The target is a SnoaL-like domain-containing protein: MTSRGAPRGLEGGSHRNTAGGAIVTSPRDVVLNAWKTFSSRDPERIAALFAEDAEWIAPKGNATAIALDHTDHMKGSHQIGRFIAQEMHRLFSEIDIAFRGVYVDGDVVIVEERMRATLPGGKPYENEYCFVFEVVGDRIRQVREYMDTRKGWRMVFDEGL

The starting design is a 63-residue minibinder: MPLPTDREIELLYEAARLAREATTVEEAERAKREFLARNPGVPPEILRIASKKFEERIAELRQ

Co-folded model of the target and the binder:
Amino acid sequence: MTSRGAPRGLEGGSHRNTAGGAIVTSPRDVVLNAWKTFSSRDPERIAALFAEDAEWIAPKGNATAIALDHTDHMKGSHQIGRFIAQEMHRLFSEIDIAFRGVYVDGDVVIVEERMRATLPGGKPYENEYCFVFEVVGDRIRQVREYMDTRKGWRMVFDEGL
Amino acid sequence: MPLPTDREIELLYEAARLAREATTVEEAERAKREFLARNPGVPPEILRIASKKFEERIAELRQ
Repeated sequence: MTSRGAPRGLEGGSHRNTAGGAIVTSPRDVVLNAWKTFSSRDPERIAALFAEDAEWIAPKGNATAIALDHTDHMKGSHQIGRFIAQEMHRLFSEIDIAFRGVYVDGDVVIVEERMRATLPGGKPYENEYCFVFEVVGDRIRQVREYMDTRKGWRMVFDEGL
Repeated sequence: MPLPTDREIELLYEAARLAREATTVEEAERAKREFLARNPGVPPEILRIASKKFEERIAELRQ
């Protein structure tokens, strides 16, 4: 999982939308609850957060995709669930996430975060990310991931310290 | 360090695919030699990353 608990730096209560007298989970809460579930290391629980046909789109040829020999454009909830629960941990251990901001516009939730982790060989990793989540009902339908690609490349592949 | 070009990204995925397709150490070693021979103008940093894909597969096959 990408998190060892709730990310630091994000405060605020749950938001609920009422429709026809029923309580429904807000897009913000869908996304924040997903983050908590990512730490479960359970690919089926994580897949359940996403629409069956969900997509996760990351920058072409980003360092993570290259290092893991993994697509930068995931399609389907099960591929996403396996990646988050299992495959990404071949590259990143000791993951520590701090949220910089969470913004909401209707069914779109934007998350800014800093991720720290340990790479193979014990090298530190740190990068800045922005994720745009599109929520449909109580599930994530699409994620568009952005990061500092030059920093990511240097941290993963440069031979230095 | 400059970011890889689109062509260099394609080469890195190709290296990983060729390494994965090899089923013996000899096949992986041959694939590595052929990959390097047909890509002489590629920056050394990219070739190092590509070579590591073959080296990791060779280590895997030796187990």

The site combines hydrophobic target residues I66, W153 and F157, all in helices, with loops bearing charged residues such as K60, D69, D158 and E159. The binder meets it with its N-terminal loop and helices 1 and 3. Structures and outcomes alike come from computation, not from an assay. Each variant edits the current lead, initially the starting design, and is compared with it.

## Variant 1: positions 48 and 49

R to Y at position 48 with I to N at position 49 is predicted to weaken binding greatly. In the current lead, R48 forms a salt bridge with target E159, while I49 rests against target W153 and F157. The variant cannot be placed reliably, perhaps because it gives up both a charge pair and hydrophobic packing.

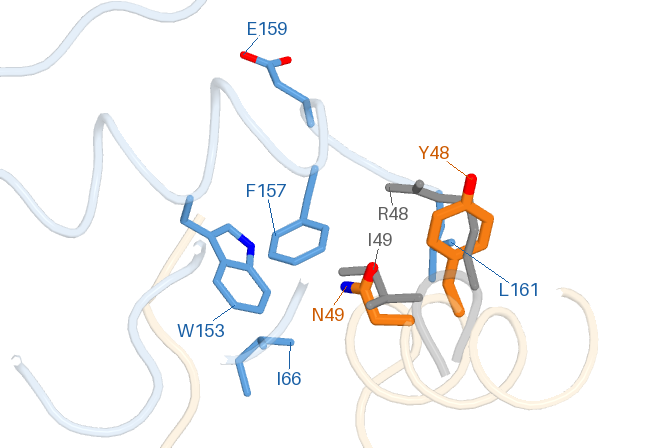
R to Y at position 48 and I to N at position 49, with old side chains gray, new ones orange and target residues, including W153, F157 and E159, blue. These views use one predicted model apiece and draw its polar contacts as dashes; only those that persist from model to model count as bonds in the text.

## Variant 2: positions 1 and 45

M to L at position 1 with E to Y at position 45 leaves predicted binding about the same. Binder L1 gains packing against target W153, F157 and D158, and Y45 trades a hydrogen bond to W153 for packing. Binder R48 loses its packing against target E159, so gains and losses may cancel. Neither edit is kept.

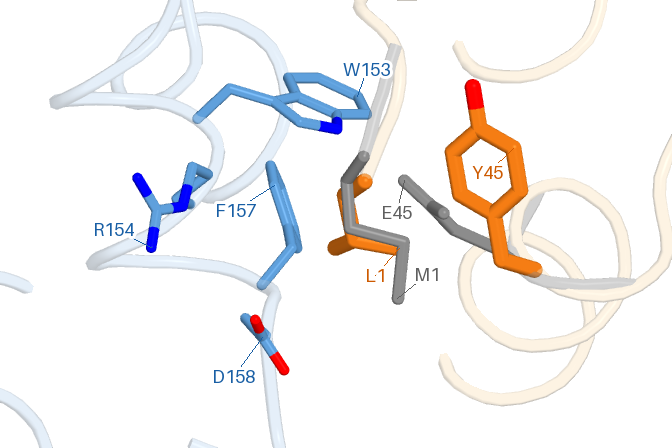
M to L at position 1 and E to Y at position 45, with target W153, F157 and D158.

## Variant 3: positions 48 and 49

With R to V at position 48 and I to Y at position 49, the modelled interface deteriorates sharply. No dependable binding geometry emerges. Valine cannot pair with target E159, and tyrosine may be too bulky beside target W153 and F157, but the two effects cannot be separated.

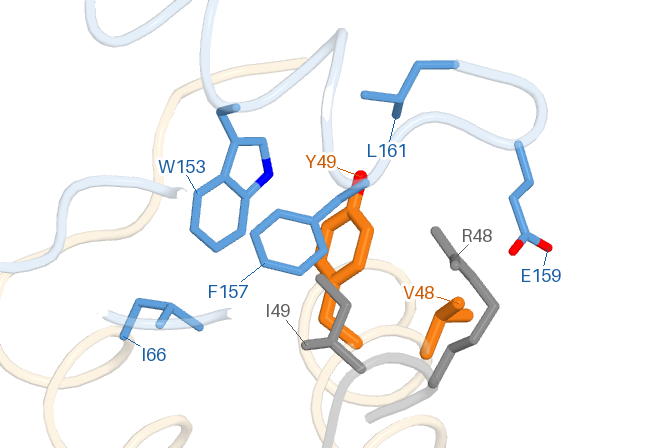
R to V at position 48 and I to Y at position 49, with target W153, F157 and E159.

## Variant 4: position 53

K to R at position 53 is computed to be unfavorable. From helix 3, both side chains hydrogen-bond to the backbone of target I66 and A67, so the contacts do not explain the difference.

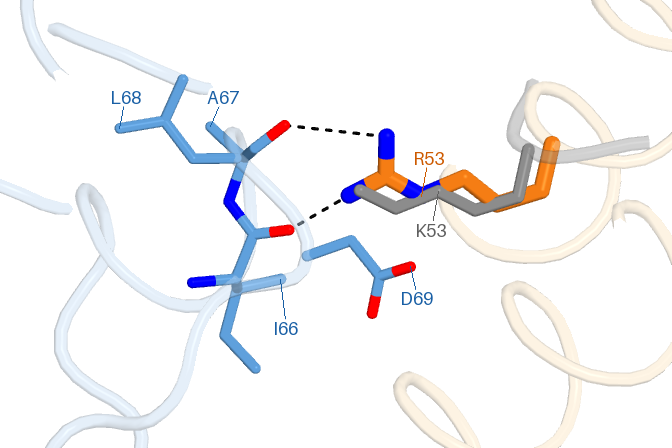
K to R at position 53, with target I66 and A67.

## Variant 5: position 13

Y to Q at position 13 scores below the current lead. This helix 1 residue still lies against target I66 but loses its hydrogen bond to the backbone of target H70, possibly because glutamine has less reach.

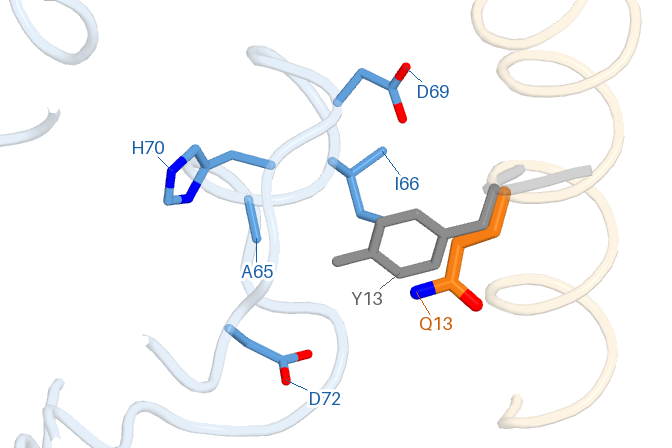
Y to Q at position 13, with target I66 and H70.

## Variant 6: positions 1 and 13

M to S at position 1 with Y to R at position 13 is predicted to boost binding. Arginine preserves tyrosine's contacts with target I66 and H70 and adds a salt bridge to target D72. Its long stem and charged tip are the likelier cause, since residue 1 only grazes the target in either design. Both edits enter the current lead.

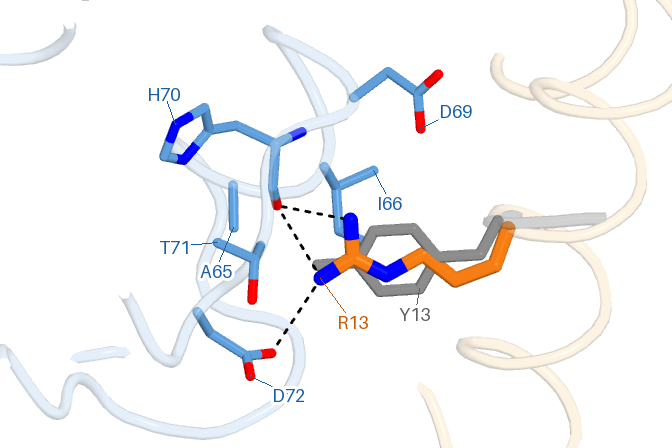
Y to R at position 13, with target I66, H70 and D72.

## Variant 7: position 46

I to E at position 46 is computed to be highly unfavorable. The variant has no reliable placement, although I46 only brushes target W153 in the current lead. That contact explains little; a charge here might disturb the packing of helix 3 within the binder.

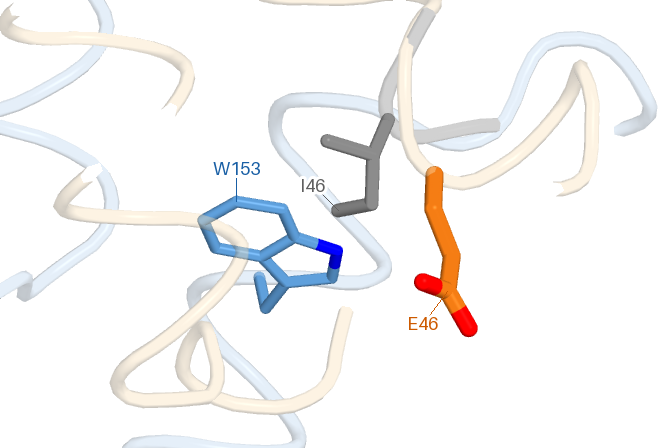
I to E at position 46, laid onto the earlier design's pose, with target W153.

## Variant 8: position 3

L to D at position 3 scores level with the current lead and is not retained. This loop residue exchanges packing against target T149, R150 and W153 for a hydrogen bond to T149. New contacts from binder I9 to target K60 and binder L12 to target W153 may help compensate.

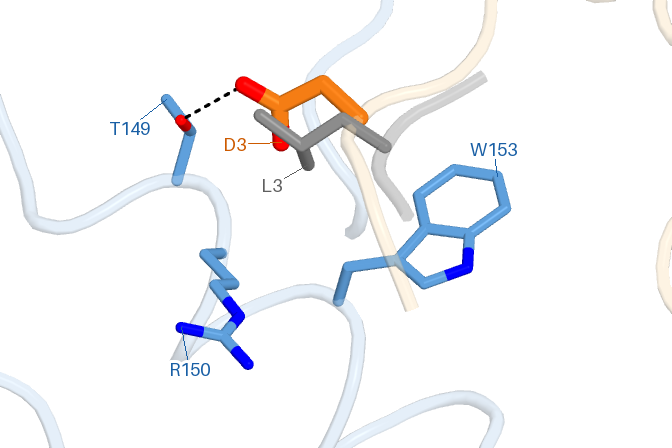
L to D at position 3, with target T149, R150 and W153.

## Variant 9: position 45

E to R at position 45 is computed to be neutral, and glutamate stays. The edit removes a negative charge near target D158 but also a hydrogen bond to target W153. Relief of repulsion plausibly offsets the lost bond.

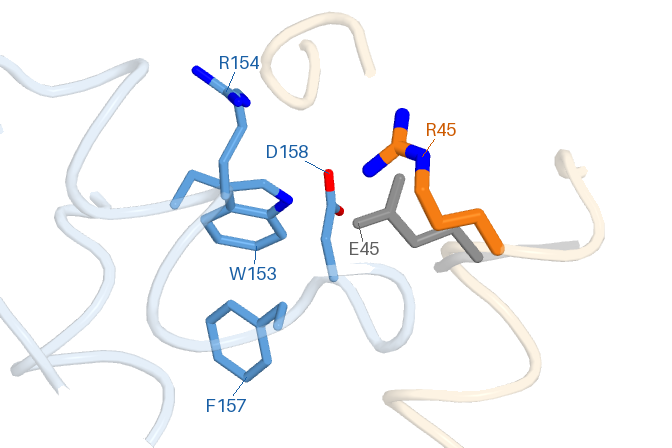
E to R at position 45, with target W153 and D158.

## Variant 10: positions 6, 45 and 48

Together, D to Y at position 6, E to W at position 45 and R to H at position 48 are predicted to diminish binding. Binder residue 6 remains peripheral, and W45 leans on target W153. Histidine hydrogen-bonds to target E159 but lacks arginine's salt bridge and its bond to the target F157 backbone, a possible source of the loss.

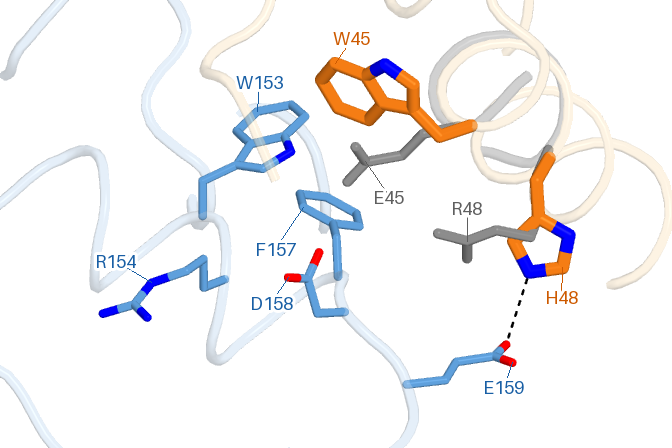
E to W at position 45 and R to H at position 48, with target W153, F157 and E159.

## Variant 11: position 3

With L to F at position 3, the modelled interface improves. The ring keeps target T149 and W153, gives up R150 and reaches G61 and N62, while binder L12 gains contact with target W153. A larger, flat side chain appears to bridge two parts of the site. This variant becomes the current lead.

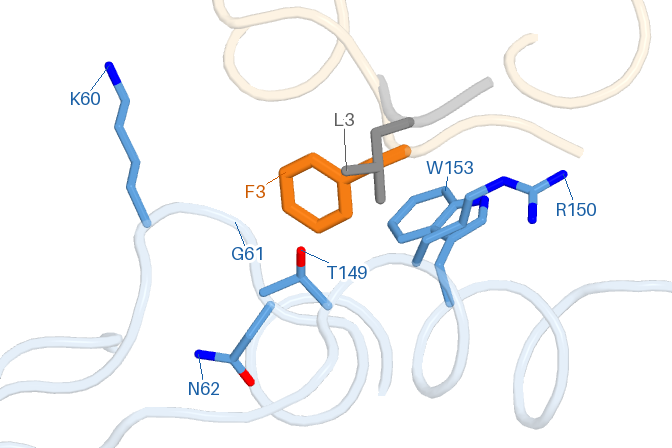
L to F at position 3, with target G61, N62, T149 and W153.

## Variant 12: positions 1, 6 and 9

The combination of S to W at position 1, D to N at position 6 and I to S at position 9 scores far below the current lead. Binder S1, by now hydrogen-bonded to target D158, yields to a ring against target W153 and R154. Residue 6 stays marginal. Serine lacks isoleucine's packing against target K60 and G61, and binder F3 loses target W153, suggesting that this end of the interface loosens.

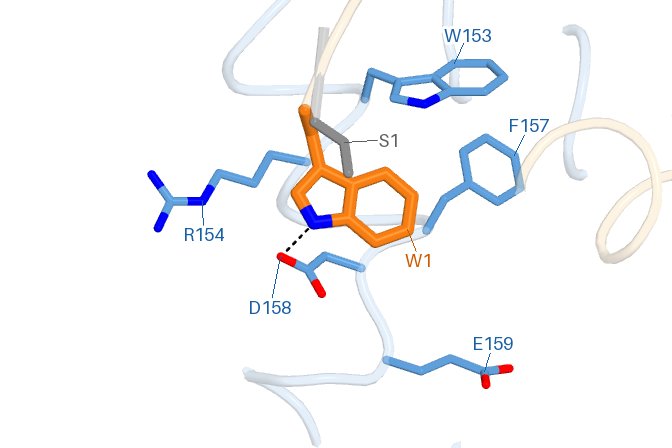
S to W at position 1, with target W153, R154 and D158.

## Variant 13: positions 3, 4 and 20

F to N at position 3, P to M at position 4 and R to K at position 20 are jointly predicted to weaken binding severely. Binder M4 adds contacts with target G61 and I66, but N3 retains almost none of the ring's packing, and K20 drops the salt bridge to target D69. Binder L12 and R13 also lose packing. These losses apparently outweigh the gains.

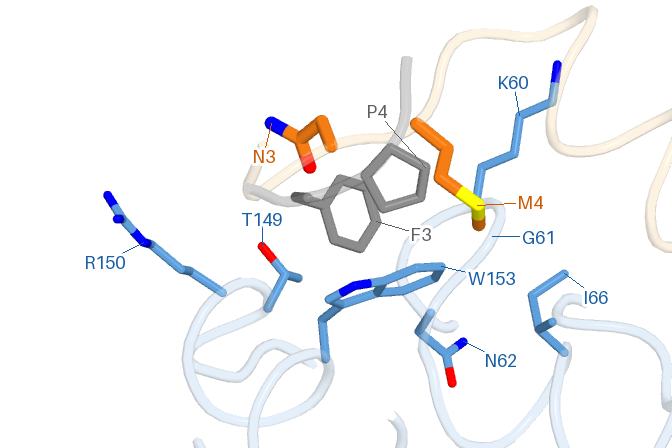
F to N at position 3 and P to M at position 4, with target G61, T149 and W153.

## Variant 14: positions 13 and 45

After R to L at position 13 and E to Y at position 45, the modelled interface deteriorates greatly. Leucine forfeits the polar links to target H70 and D72 and scarcely reaches I66. Binder Y45 again lies against target W153 and was tolerated in variant 2, which points to position 13 as the likelier cause.

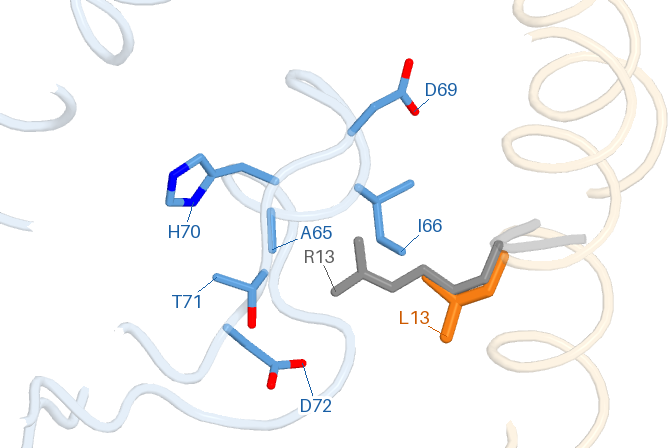
R to L at position 13, with target I66, H70 and D72.

## Variant 15: positions 2, 12 and 16

Combining P to Y at position 2, L to S at position 12 and A to R at position 16 is computed to be strongly unfavorable. In the current lead, P2 is peripheral, L12 spans target I66 and W153, and A16 sits against target D69. The variant has no trustworthy geometry, so lost packing at 12 and crowding at 16 remain conjectures.

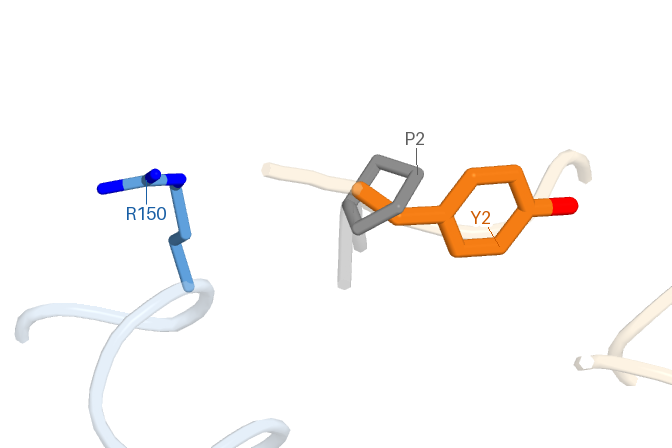
P to Y at position 2, with target R150.

## Variant 16: positions 1 and 48

S to R at position 1 with R to H at position 48 is predicted to diminish binding. Residue 1 swaps its hydrogen bonds with target D158 for one from its own backbone to target R150. Histidine again reduces the salt bridge with target E159 to a hydrogen bond. Either edit could be responsible.

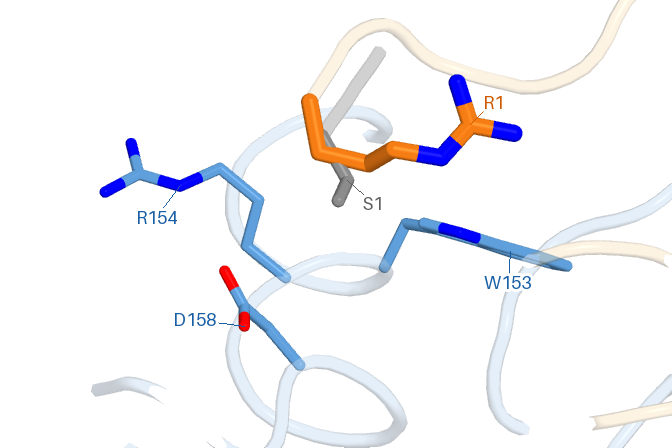
S to R at position 1, with target W153, R154 and D158.

## Variant 17: positions 10, 45 and 56

Together, E to D at position 10, E to Q at position 45 and E to R at position 56 are predicted to strengthen binding. Binder D10 forms a salt bridge with target K60. Binder Q45 hydrogen-bonds to target W153, D158 and the F157 backbone, plausibly because an amide donates hydrogen bonds where a carboxylate meets repulsion. Binder R56 lies near the like-charged target R90, and binder K53 replaces R20 as the salt-bridge partner of target D69. No edit is isolated, and all three enter the current lead.

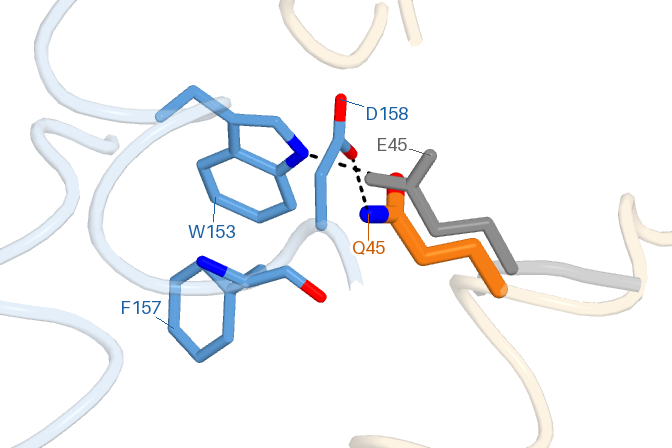
E to Q at position 45, with target W153, F157 and D158.

## Variant 18: positions 2, 9 and 16

With P to D at position 2, I to E at position 9 and A to Y at position 16, the variant scores far below the current lead. Binder D2 makes no lasting contact, E9 pairs with target K60 but approaches the acidic D72, and binder Y16 meets target A67 and F157 instead of D69. The binder shifts and its S1 releases target D158, suggesting that the added charge and bulk fit poorly.

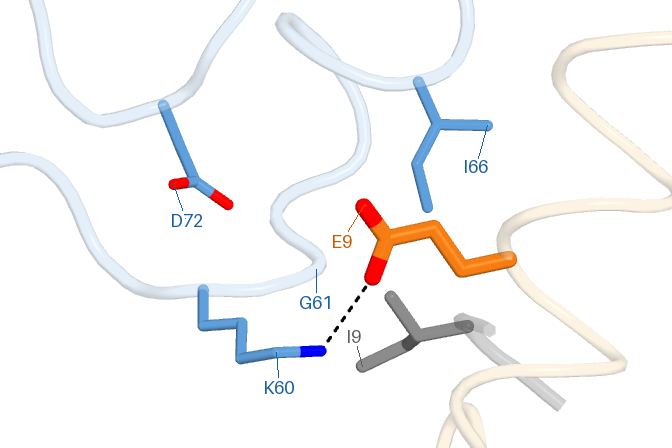
I to E at position 9, with target K60, I66 and D72.

## The final design

Variant 17 is the best overall and scores far above the start. It carries S1, F3, D10, R13, Q45 and R56: SPFPTDREIDLLREAARLAREATTVEEAERAKREFLARNPGVPPQILRIASKKFERRIAELRQ

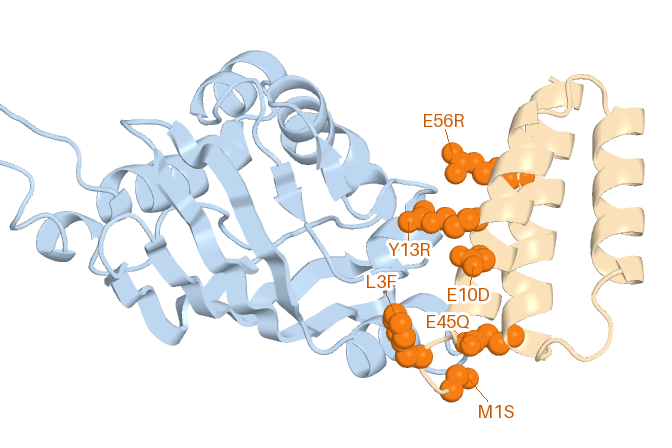
The final complex, with the target pale blue, the binder pale orange and side chains that differ from the start as orange spheres.

The predictions favor a binder that covers target I66, W153 and F157 with hydrophobic side chains, notably L12 and I49, while an aromatic F3 and aliphatic I9 meet the target loop around G61. Around this patch they favor matched polar groups: arginine at 13 for target H70 and D72, and lysine rather than arginine at 53. Serine at 1, aspartate at 10, a neutral amide at 45 and arginine at 48 also appear suitable, though only combined edits support them, and R48 is not among the final model's main contacts.

The predictions disfavor glutamate at 46 and shorter side chains at 13. With less certainty about each edit, they also argue against polar replacements at 9, 12 and 49 and bulk at 16 or 49.